# Fitting a nanobody to a strand and two helices on lumazine synthase

The target is 6,7-dimethyl-8-ribityllumazine synthase from *Neocallimastix californiae*, an enzyme of riboflavin biosynthesis. The site poses a mixed chemical problem. A strand running through target Ile65, Cys66, Ile67, Tyr68 and Gln69 offers backbone groups that want hydrogen-bond partners. Beside it, one helix presents target Ala47, Lys48, Tyr51 and Leu52, greasy surface interrupted by a positive charge. Target Glu62 adds a negative charge, and target Leu83 lies on another helix. A binder has to satisfy the polar groups without giving up hydrophobic contact.

Target sequence: MYRNSQSQPRNNNNNNNKLDNFDRYENNYRILIVQSAWNYDSSDALAKDVYLTLKNQYHIKESNICIYQITQAIDLPYTAQHLINAAKNKGQPFDVVICIGVIVSRYEQMVNTVNQYLMKITLETGTPIINGILSGKTNGNMELFYDNGKRYDLINLGCYWAKVAMEMAGIHST

Starting nanobody: QVQLVESGGGLVQAEGSLRLSCLVSGDIFENQGSGWYRQAPGKQREFVARIDILDYTTYADSVRGRFTISKDNSKKTLYLQMGSLQPEDTAVYYCRLGVILPYWGQGTQVTVSS

Folding the sequences together gives this model.
Amino acid sequence: MYRNSQSQPRNNNNNNNKLDNFDRYENNYRILIVQSAWNYDSSDALAKDVYLTLKNQYHIKESNICIYQITQAIDLPYTAQHLINAAKNKGQPFDVVICIGVIVSRYEQMVNTVNQYLMKITLETGTPIINGILSGKTNGNMELFYDNGKRYDLINLGCYWAKVAMEMAGIHST
Amino acid sequence: QVQLVESGGGLVQAEGSLRLSCLVSGDIFENQGSGWYRQAPGKQREFVARIDILDYTTYADSVRGRFTISKDNSKKTLYLQMGSLQPEDTAVYYCRLGVILPYWGQGTQVTVSS
């Protein structure tokens, strides 16, 4: 592994109870994961970390986790919106969505565009979307990722996104 | 617990047909994509077909036009209709459920004789 530091809040990875109460960590939330798998195994590693954290640490039943994989990260906003609306129309709305994608650094403007539209969709649908979009480079057996020009370590990012997802699902369900 | 049980394999003549079934125990069948893979002796497991939660289907080039994947959510069963079978299709066929952390069946043997 190529990282030696984390930029996430430390206490979120250590089960910080600042926002934790019984109603906010129930295990019946409906969760959607939309994953872009184009070009990089790192997206799979991140999605696995999120999934396992939701299942094993937060005890979300697998039947409450819906997963949809697409090719390109640019399609994440449309796909998320489509699936959010479809779930509402079935009377089974999601409490939170997690979008996961890795975009190579030469497409940085695409990262900004996706982030803006995910935020717009969150506000328009009232469904929280956890932004798991990272830009990065692949160099052989090592994954290097950057967020706003800073190097990122993949360790615990998925766990962090799962924690934020649980917080926002709790807010959504109130 | 999620378990996948394949059935419908067997010995068939070239140009023949078989229908494979995969019965899924557990509640995740409708929420994640599923598919079929195969492994011939001495070869790596290879993709055959998949169907996602929106019923969009994808096929390996070697089987497109000859195989059809489908599912029945009420029966929690995944199907693979295999037509125009050739000796090259001889393999153990595995069903797979899930994208991120897949569950695999034990496999069913398909043998196509010339």

Numbering is sequential along each chain, not an antibody scheme. All structures here, and all the gains and losses in binding, are computed by a prediction model; none has been measured at the bench.

In the starting model, CDR1 lies along the strand, CDR2 meets target Tyr68 and Leu83, and CDR3 covers the helix around target Lys48. The starting design is the first incumbent.

## CDR1 along the strand, with CDR3 alongside

The first variant carries two substitutions, Asn31 to Ile in CDR1 and Tyr103 to Asn in CDR3. It ranks far lower than the incumbent. Binder Asn31 had a side-chain hydrogen bond to the backbone of target Ser63, contact with target Cys66, and a backbone-to-backbone hydrogen bond with target Ile67. Binder Tyr103 had touched and hydrogen-bonded target Glu62. The new model gives no reliable placement, so the replacement contacts are unknown. Isoleucine's side chain cannot hydrogen-bond, a plausible part of the loss, but the two changes are not separated.

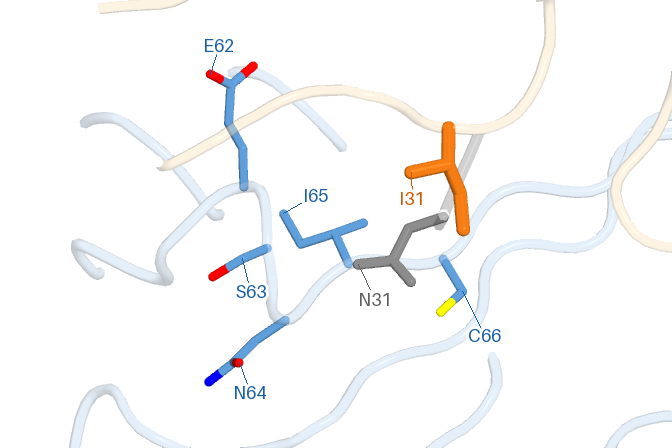
Close-up of Asn31 to Ile laid onto the earlier design's pose, with the old side chain gray, the new one orange and target residues Glu62, Ser63, Asn64, Ile65 and Cys66 blue. In every panel, a dashed line is a polar contact in that particular model; the text follows the consensus of the predictions, so the two can differ.

The next variant pairs Asn31 to Tyr with Leu101 to Tyr in CDR3. It strongly underperforms the incumbent in silico. Binder Leu101 had rested against target Lys48, Tyr51 and Leu52, while Asn31 held its place by target Ser63. Neither new tyrosine can be placed with confidence. Tyrosine is much bulkier than asparagine and may crowd position 31, though the change at 101 could equally be at fault.

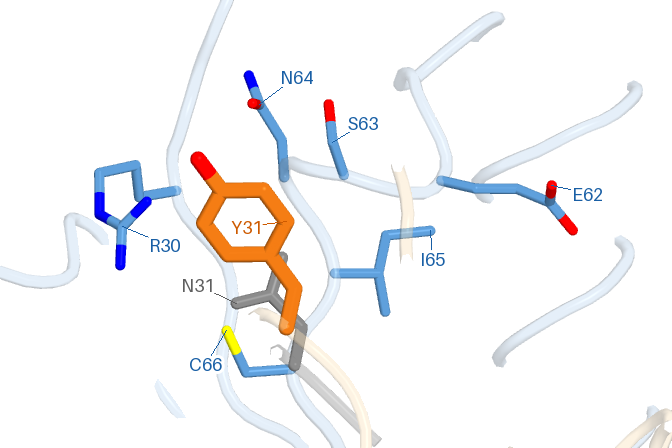
Close-up of Asn31 to Tyr, with target residues Arg30, Glu62, Ser63, Asn64, Ile65 and Cys66.

Gln32 to Glu in CDR1 now joins Leu101 to Phe in CDR3. The calculation disfavors this variant by a wide margin. Binder Gln32 had hydrogen-bonded target Tyr51 and lain against target Ile67; Leu101 had its three helix contacts. The model is too unsure to show what replaces them. Glutamate adds a negative charge to a neutral position, which may be unwelcome, but the pair leaves the cause open.

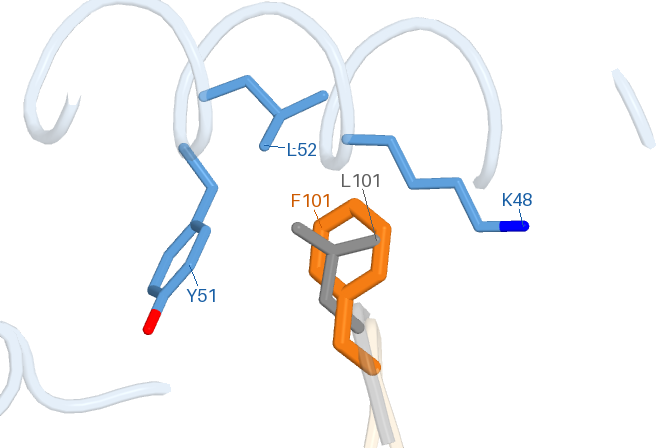
Close-up of Leu101 to Phe, with target residues Lys48, Tyr51 and Leu52.

Asn31 to Asp comes alone, and it too is far inferior by the score. This result belongs to position 31 by itself. The incumbent's asparagine contacts are no longer reliably modelled. Aspartate is close to asparagine in size but negatively charged, and target Glu62 is nearby, so charge repulsion is a reasonable inference.

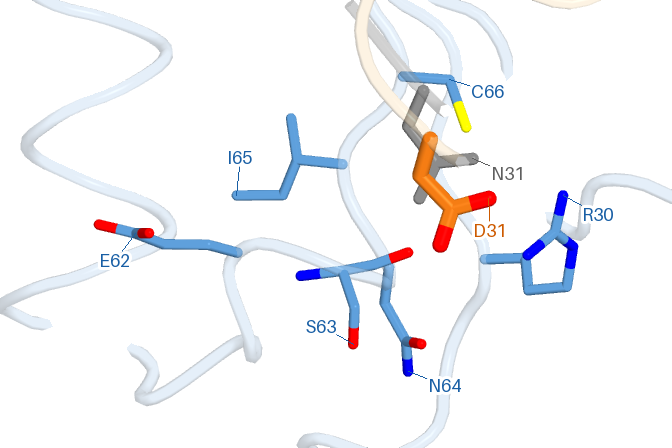
Close-up of Asn31 to Asp, with target residues Arg30, Glu62, Ser63, Asn64, Ile65 and Cys66.

Another double variant has Ile28 to Leu in CDR1 and Tyr103 to Phe in CDR3. It falls far below the incumbent in the ranking. Both original residues met target Glu62: Ile28 by packing, Tyr103 by packing and a hydrogen bond. No dependable pose emerges for the replacements. Phenylalanine lacks tyrosine's hydroxyl and cannot keep that hydrogen bond, which may contribute; the share due to Leu28 is unknown.

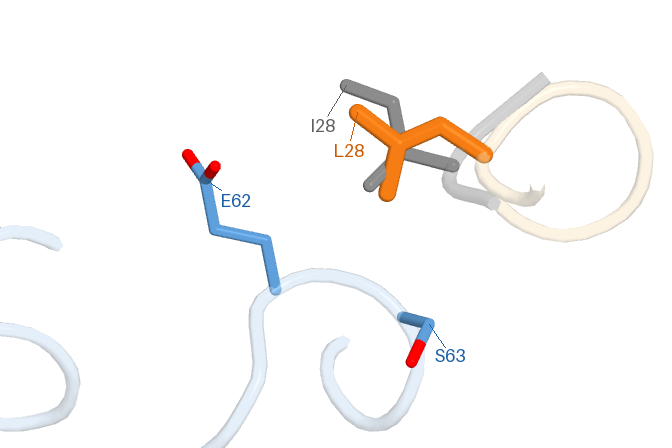
Close-up of Ile28 to Leu, with target residues Glu62 and Ser63.

Asn31 to Thr is tested by itself. It outperforms the incumbent in silico and becomes the new incumbent. Threonine stays against target Ser63 and Cys66 and keeps the backbone-to-backbone hydrogen bond with target Ile67. Its side chain now hydrogen-bonds the backbone of target Ile65 instead of that of Ser63. A small, neutral side chain with a hydroxyl seems to suit this spot, consistent with the poor results for greasy, bulky and charged replacements.

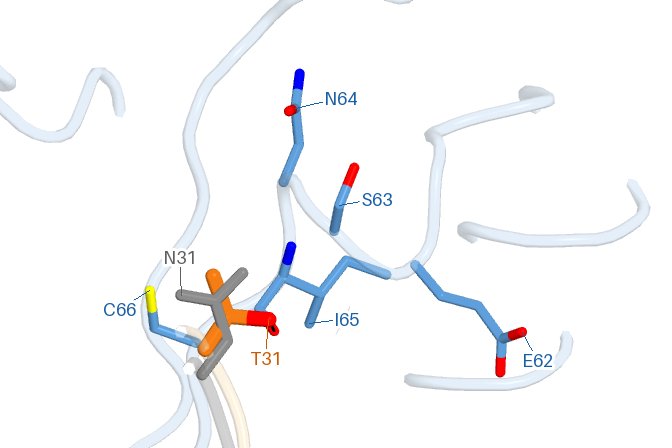
Close-up of Asn31 to Thr, with target residues Glu62, Ser63, Asn64, Ile65 and Cys66.

## CDR2 at Tyr68 and Leu83, and the CDR3 tip

Leu54 to Gln in CDR2 is combined with Tyr103 to Asp in CDR3. The variant is inferior by the score, though not drastically. Binder Leu54 had touched target Tyr68 and Leu83; Gln54 keeps only Leu83. Asp103 has no steady contact where Tyr103 had met target Glu62, and binder Ile28 loses target Ser63. An acid facing target Glu62 would be expected to be repelled, but the loss cannot be divided between the two substitutions.

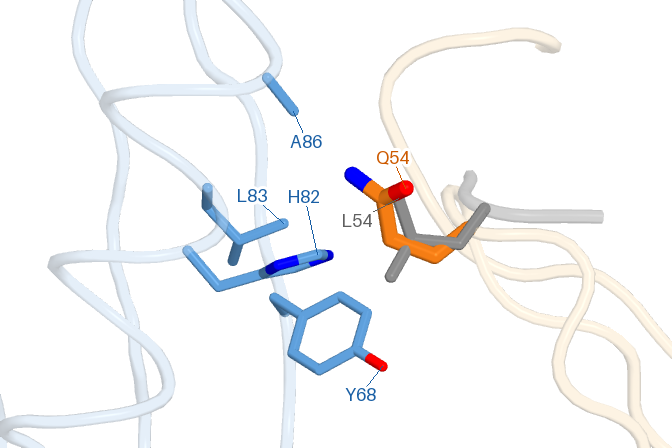
Close-up of Leu54 to Gln, with target residues Tyr68, His82, Leu83 and Ala86.

Leu54 to Gln returns, this time with Ile100 to Lys in CDR3. The modelled interaction becomes far weaker. Binder Ile100 had been in contact with target Ala47, Lys48, Tyr51 and Ile67, and neither new residue has a trustworthy position. Lysine brings a positive charge to a greasy surface that already contains target Lys48, a likely source of trouble, though Gln54 is also present.

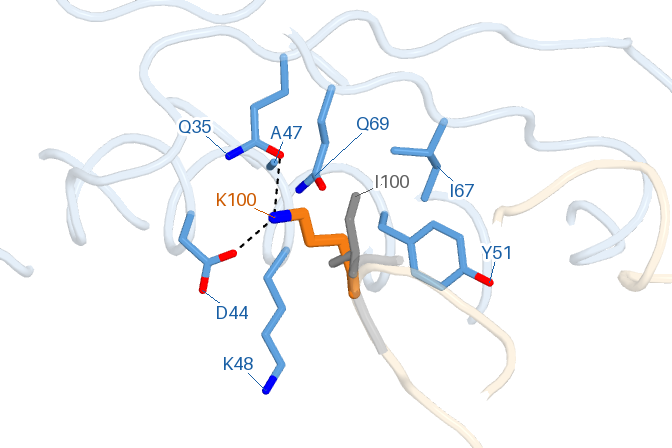
Close-up of Ile100 to Lys, with target residues Gln35, Asp44, Ala47, Lys48, Tyr51, Ile67 and Gln69.

A further pair, Asp52 to Lys and Leu54 to Gln, lies entirely in CDR2. It ranks lower than the incumbent, a plain loss. Asp52 had packed on target Tyr68 and hydrogen-bonded its side chain; Lys52 still packs there but hydrogen-bonds the backbone of target Gln69 instead. Gln54 again loses target Tyr68 and keeps Leu83. Elsewhere, binder Ile28 loses target Ser63 and Tyr103 loses its packing on target Glu62. Glutamine is more polar than leucine and may be a poorer match for this hydrophobic contact, but no variant isolates it.

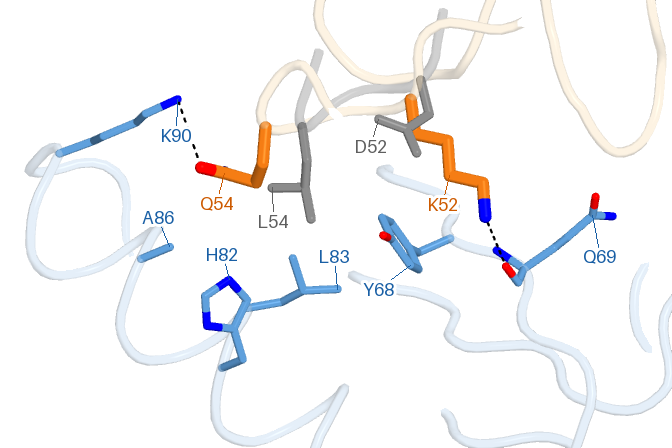
Close-up of Leu54 to Gln and Asp52 to Lys, with target residues Tyr68, Gln69, His82, Leu83, Ala86 and Lys90.

Leu101 to Pro is a single substitution in CDR3. It is heavily disfavored by the calculation. Leucine's contacts with target Lys48, Tyr51 and Leu52 give way to a model with no settled pose. Proline is rigid and may not let the loop adopt the shape that leucine allows.

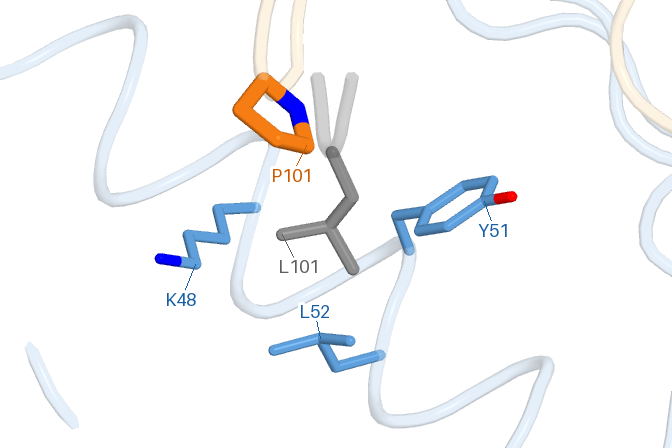
Close-up of Leu101 to Pro, with target residues Lys48, Tyr51 and Leu52.

## CDR3 over the helix, with CDR1 beside it

Gln32 to Arg in CDR1 and Ile100 to Leu in CDR3 are introduced together. The variant ranks higher and replaces the incumbent. Arg32 keeps the hydrogen bond to target Tyr51 and the contact with target Ile67, and its side chain adds a hydrogen bond to the backbone of target Ile65. Leu100 keeps target Ala47, Lys48 and Ile67 but gives up Tyr51. Binder Ile53 gains target Leu83. In exchange, binder Thr31 loses its side-chain hydrogen bond to target Ile65, Val99 loses target Ile67, and Tyr103 keeps only its hydrogen bond to target Glu62. Arginine's capacity for several hydrogen bonds may help, but the gain belongs to the pair.

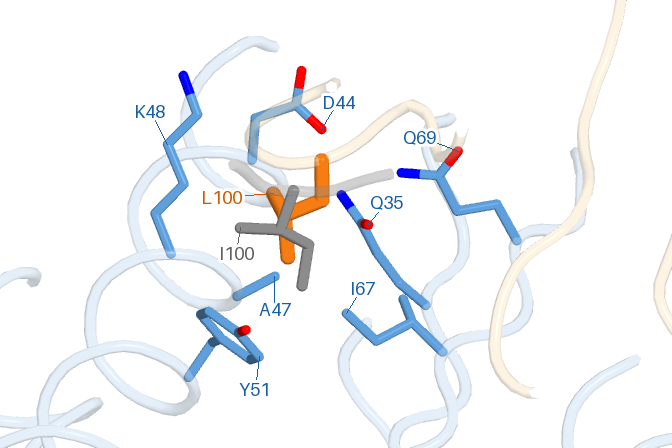
Close-up of Ile100 to Leu, with target residues Gln35, Asp44, Ala47, Lys48, Tyr51, Ile67 and Gln69.

Leu101 to Ile and Tyr103 to Phe, both in CDR3, make up the next variant. It is far inferior to the incumbent by the score. Ile101 retains target Tyr51 but loses Lys48 and Leu52, and Phe103 has no steady contact in place of the hydrogen bond to target Glu62. The missing hydroxyl explains that lost bond, but not how much of the penalty it carries.

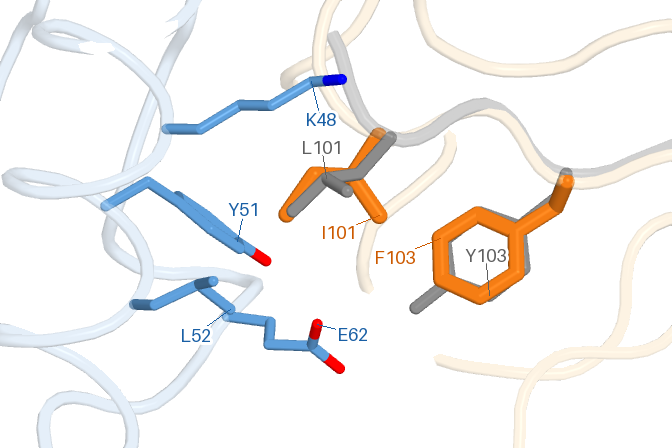
Close-up of Leu101 to Ile and Tyr103 to Phe, with target residues Lys48, Tyr51, Leu52 and Glu62.

Leu101 to Phe is now tried alone. The calculation places it level with the incumbent, which stays in place. Phe101 keeps all three contacts, with target Lys48, Tyr51 and Leu52. Binder Leu100 gains target Asp44, while Tyr103 loses its hydrogen bond to target Glu62. A large hydrophobic ring apparently can do leucine's job here. In this background, then, Phe101 is tolerated, which makes it a less likely culprit in the earlier pairing with Glu32.

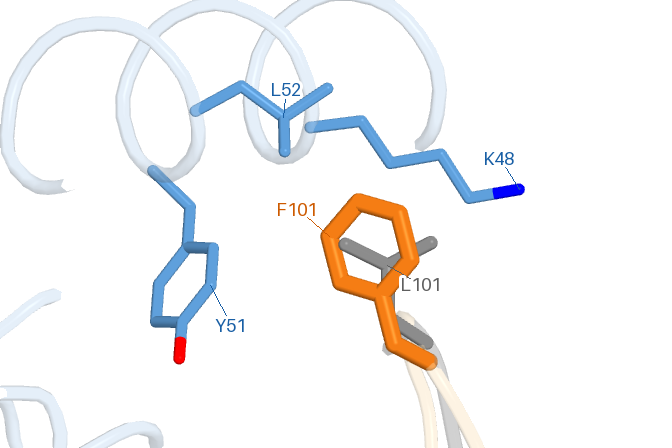
Close-up of Leu101 to Phe, with target residues Lys48, Tyr51 and Leu52.

Ile28 to Thr in CDR1 accompanies Leu101 to Ile in CDR3. This variant underperforms badly in silico. Thr28 keeps target Glu62 but loses Ser63, and Ile101 once more holds only target Tyr51. Binder Tyr103 also loses its hydrogen bond to target Glu62. Threonine offers less hydrophobic surface than isoleucine, which may matter, yet the reduced contact at 101 is just as much a suspect.

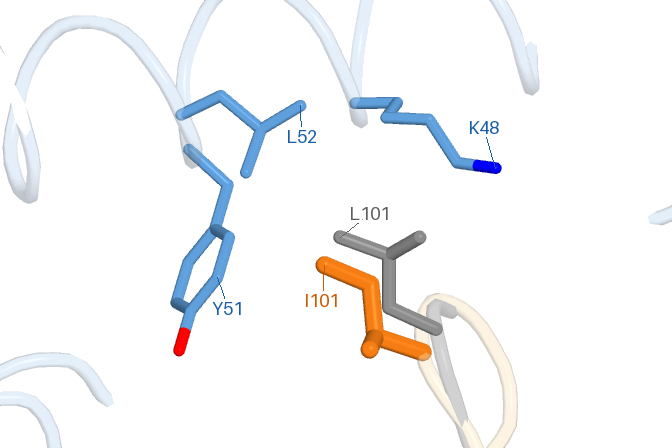
Close-up of Leu101 to Ile, with target residues Lys48, Tyr51 and Leu52.

## CDR1 and CDR2 around Tyr68

Glu30 to Asp in CDR1 is paired with Ile53 to Leu in CDR2. The variant is favored by the calculation and becomes the incumbent. Residue 30 has no steady target contact before or after. Leu53 keeps target Tyr68 but loses Leu83, while binder Val99 gains target Trp38. These contacts do not clearly explain the improvement, and neither substitution can claim it alone.

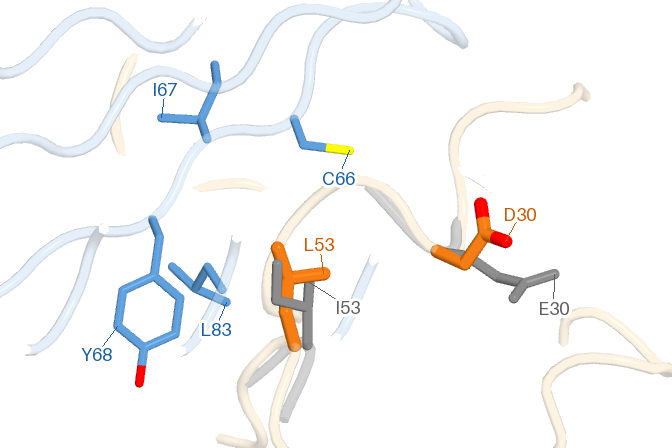
Close-up of Ile53 to Leu and Glu30 to Asp, with target residues Cys66, Ile67, Tyr68 and Leu83.

Arg32 to Lys in CDR1 and Asp52 to Leu in CDR2 form another pair. The modelled interaction is far weaker than the incumbent's. Arg32 had hydrogen-bonded target Tyr51 and the backbone of target Ile65 while packing on Ile67; Asp52 had hydrogen-bonded and packed on target Tyr68. The replacements have no confident placement. Leucine cannot make the hydrogen bond that aspartate made, a possible reason, with the effect of Lys32 unresolved.

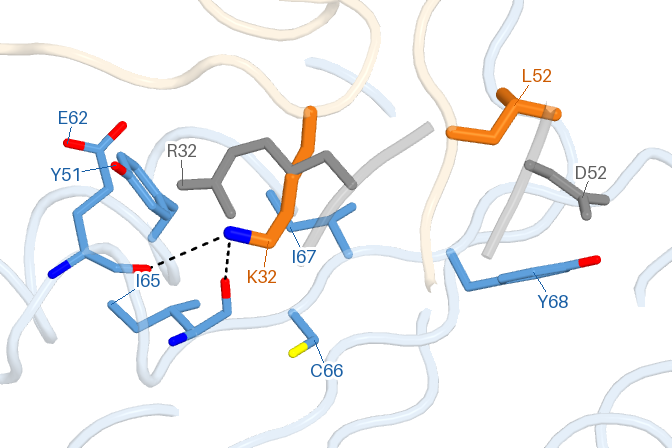
Close-up of Arg32 to Lys and Asp52 to Leu, with target residues Tyr51, Glu62, Ile65, Cys66, Ile67 and Tyr68.

Thr31 to Pro in CDR1 appears with Tyr103 to Asn in CDR3. It ranks far below the incumbent. Thr31 had packed on target Ser63 and Cys66 and shared a backbone-to-backbone hydrogen bond with target Ile67; Tyr103 had hydrogen-bonded target Glu62. The model no longer supports a definite pose. Proline has neither a backbone N–H nor a hydroxyl, so it may fit poorly beside the strand, but Asn103 may also contribute.

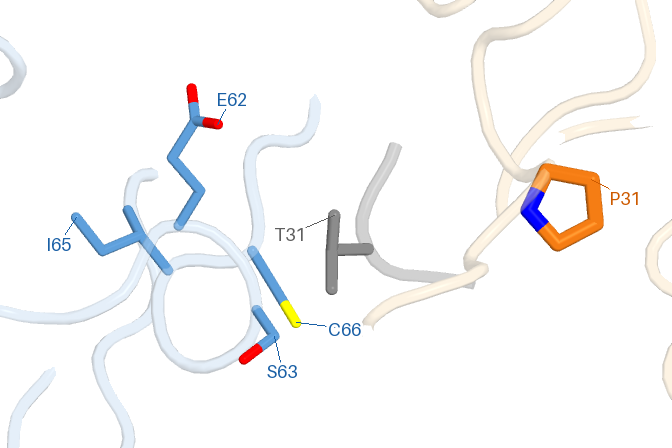
Close-up of Thr31 to Pro laid onto the earlier design's pose, with target residues Glu62, Ser63, Ile65 and Cys66.

## The assembled interface

The best design is the incumbent carrying Asp30, Thr31, Arg32, Leu53 and Leu100. It ranks far higher than the starting nanobody, and its predicted interface is held with moderate confidence.

Final nanobody: QVQLVESGGGLVQAEGSLRLSCLVSGDIFDTRGSGWYRQAPGKQREFVARIDLLDYTTYADSVRGRFTISKDNSKKTLYLQMGSLQPEDTAVYYCRLGVLLPYWGQGTQVTVSS

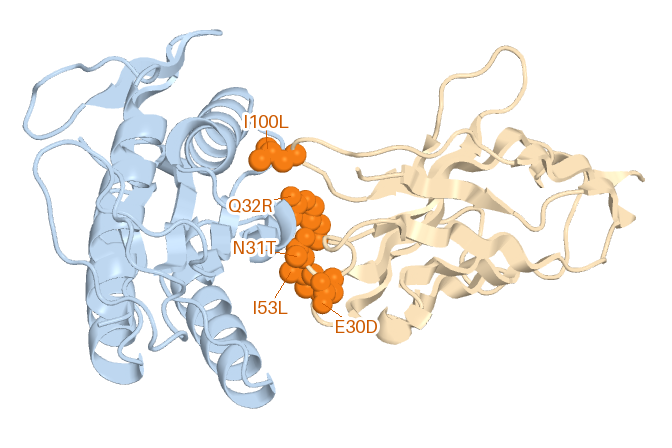
The whole final complex, with the target pale blue, the binder pale orange and the side chains that differ from the start shown as orange spheres.

## What this target wants from a binder

The predictions favor a CDR1 that follows the target strand. At position 31 they favor a small, neutral side chain with a hydroxyl: threonine improves on asparagine, and aspartate alone is costly. Isoleucine, tyrosine and proline also fail there, but only in pairs. Arginine at 32 looks promising for reaching target Tyr51 and Ile65, although it arrived with Leu100. Isoleucine at 28 is best left alone, since its replacements appear only in losing pairs.

In CDR2, aspartate at 52 and leucine at 54 are the safer choices beside target Tyr68; every replacement tried sits in a losing pair. Leucine at 53 is acceptable, its own benefit unproven.

In CDR3, position 100 suits a hydrophobic residue, and lysine there is a risk. Position 101 favors leucine, with phenylalanine an equal in the one background where it was tested alone; proline is clearly disfavored, and isoleucine is suspect after two losing pairs. Tyrosine at 103 is prudent opposite target Glu62, but its hydrogen bond can disappear without a predicted penalty, so it should not be treated as indispensable.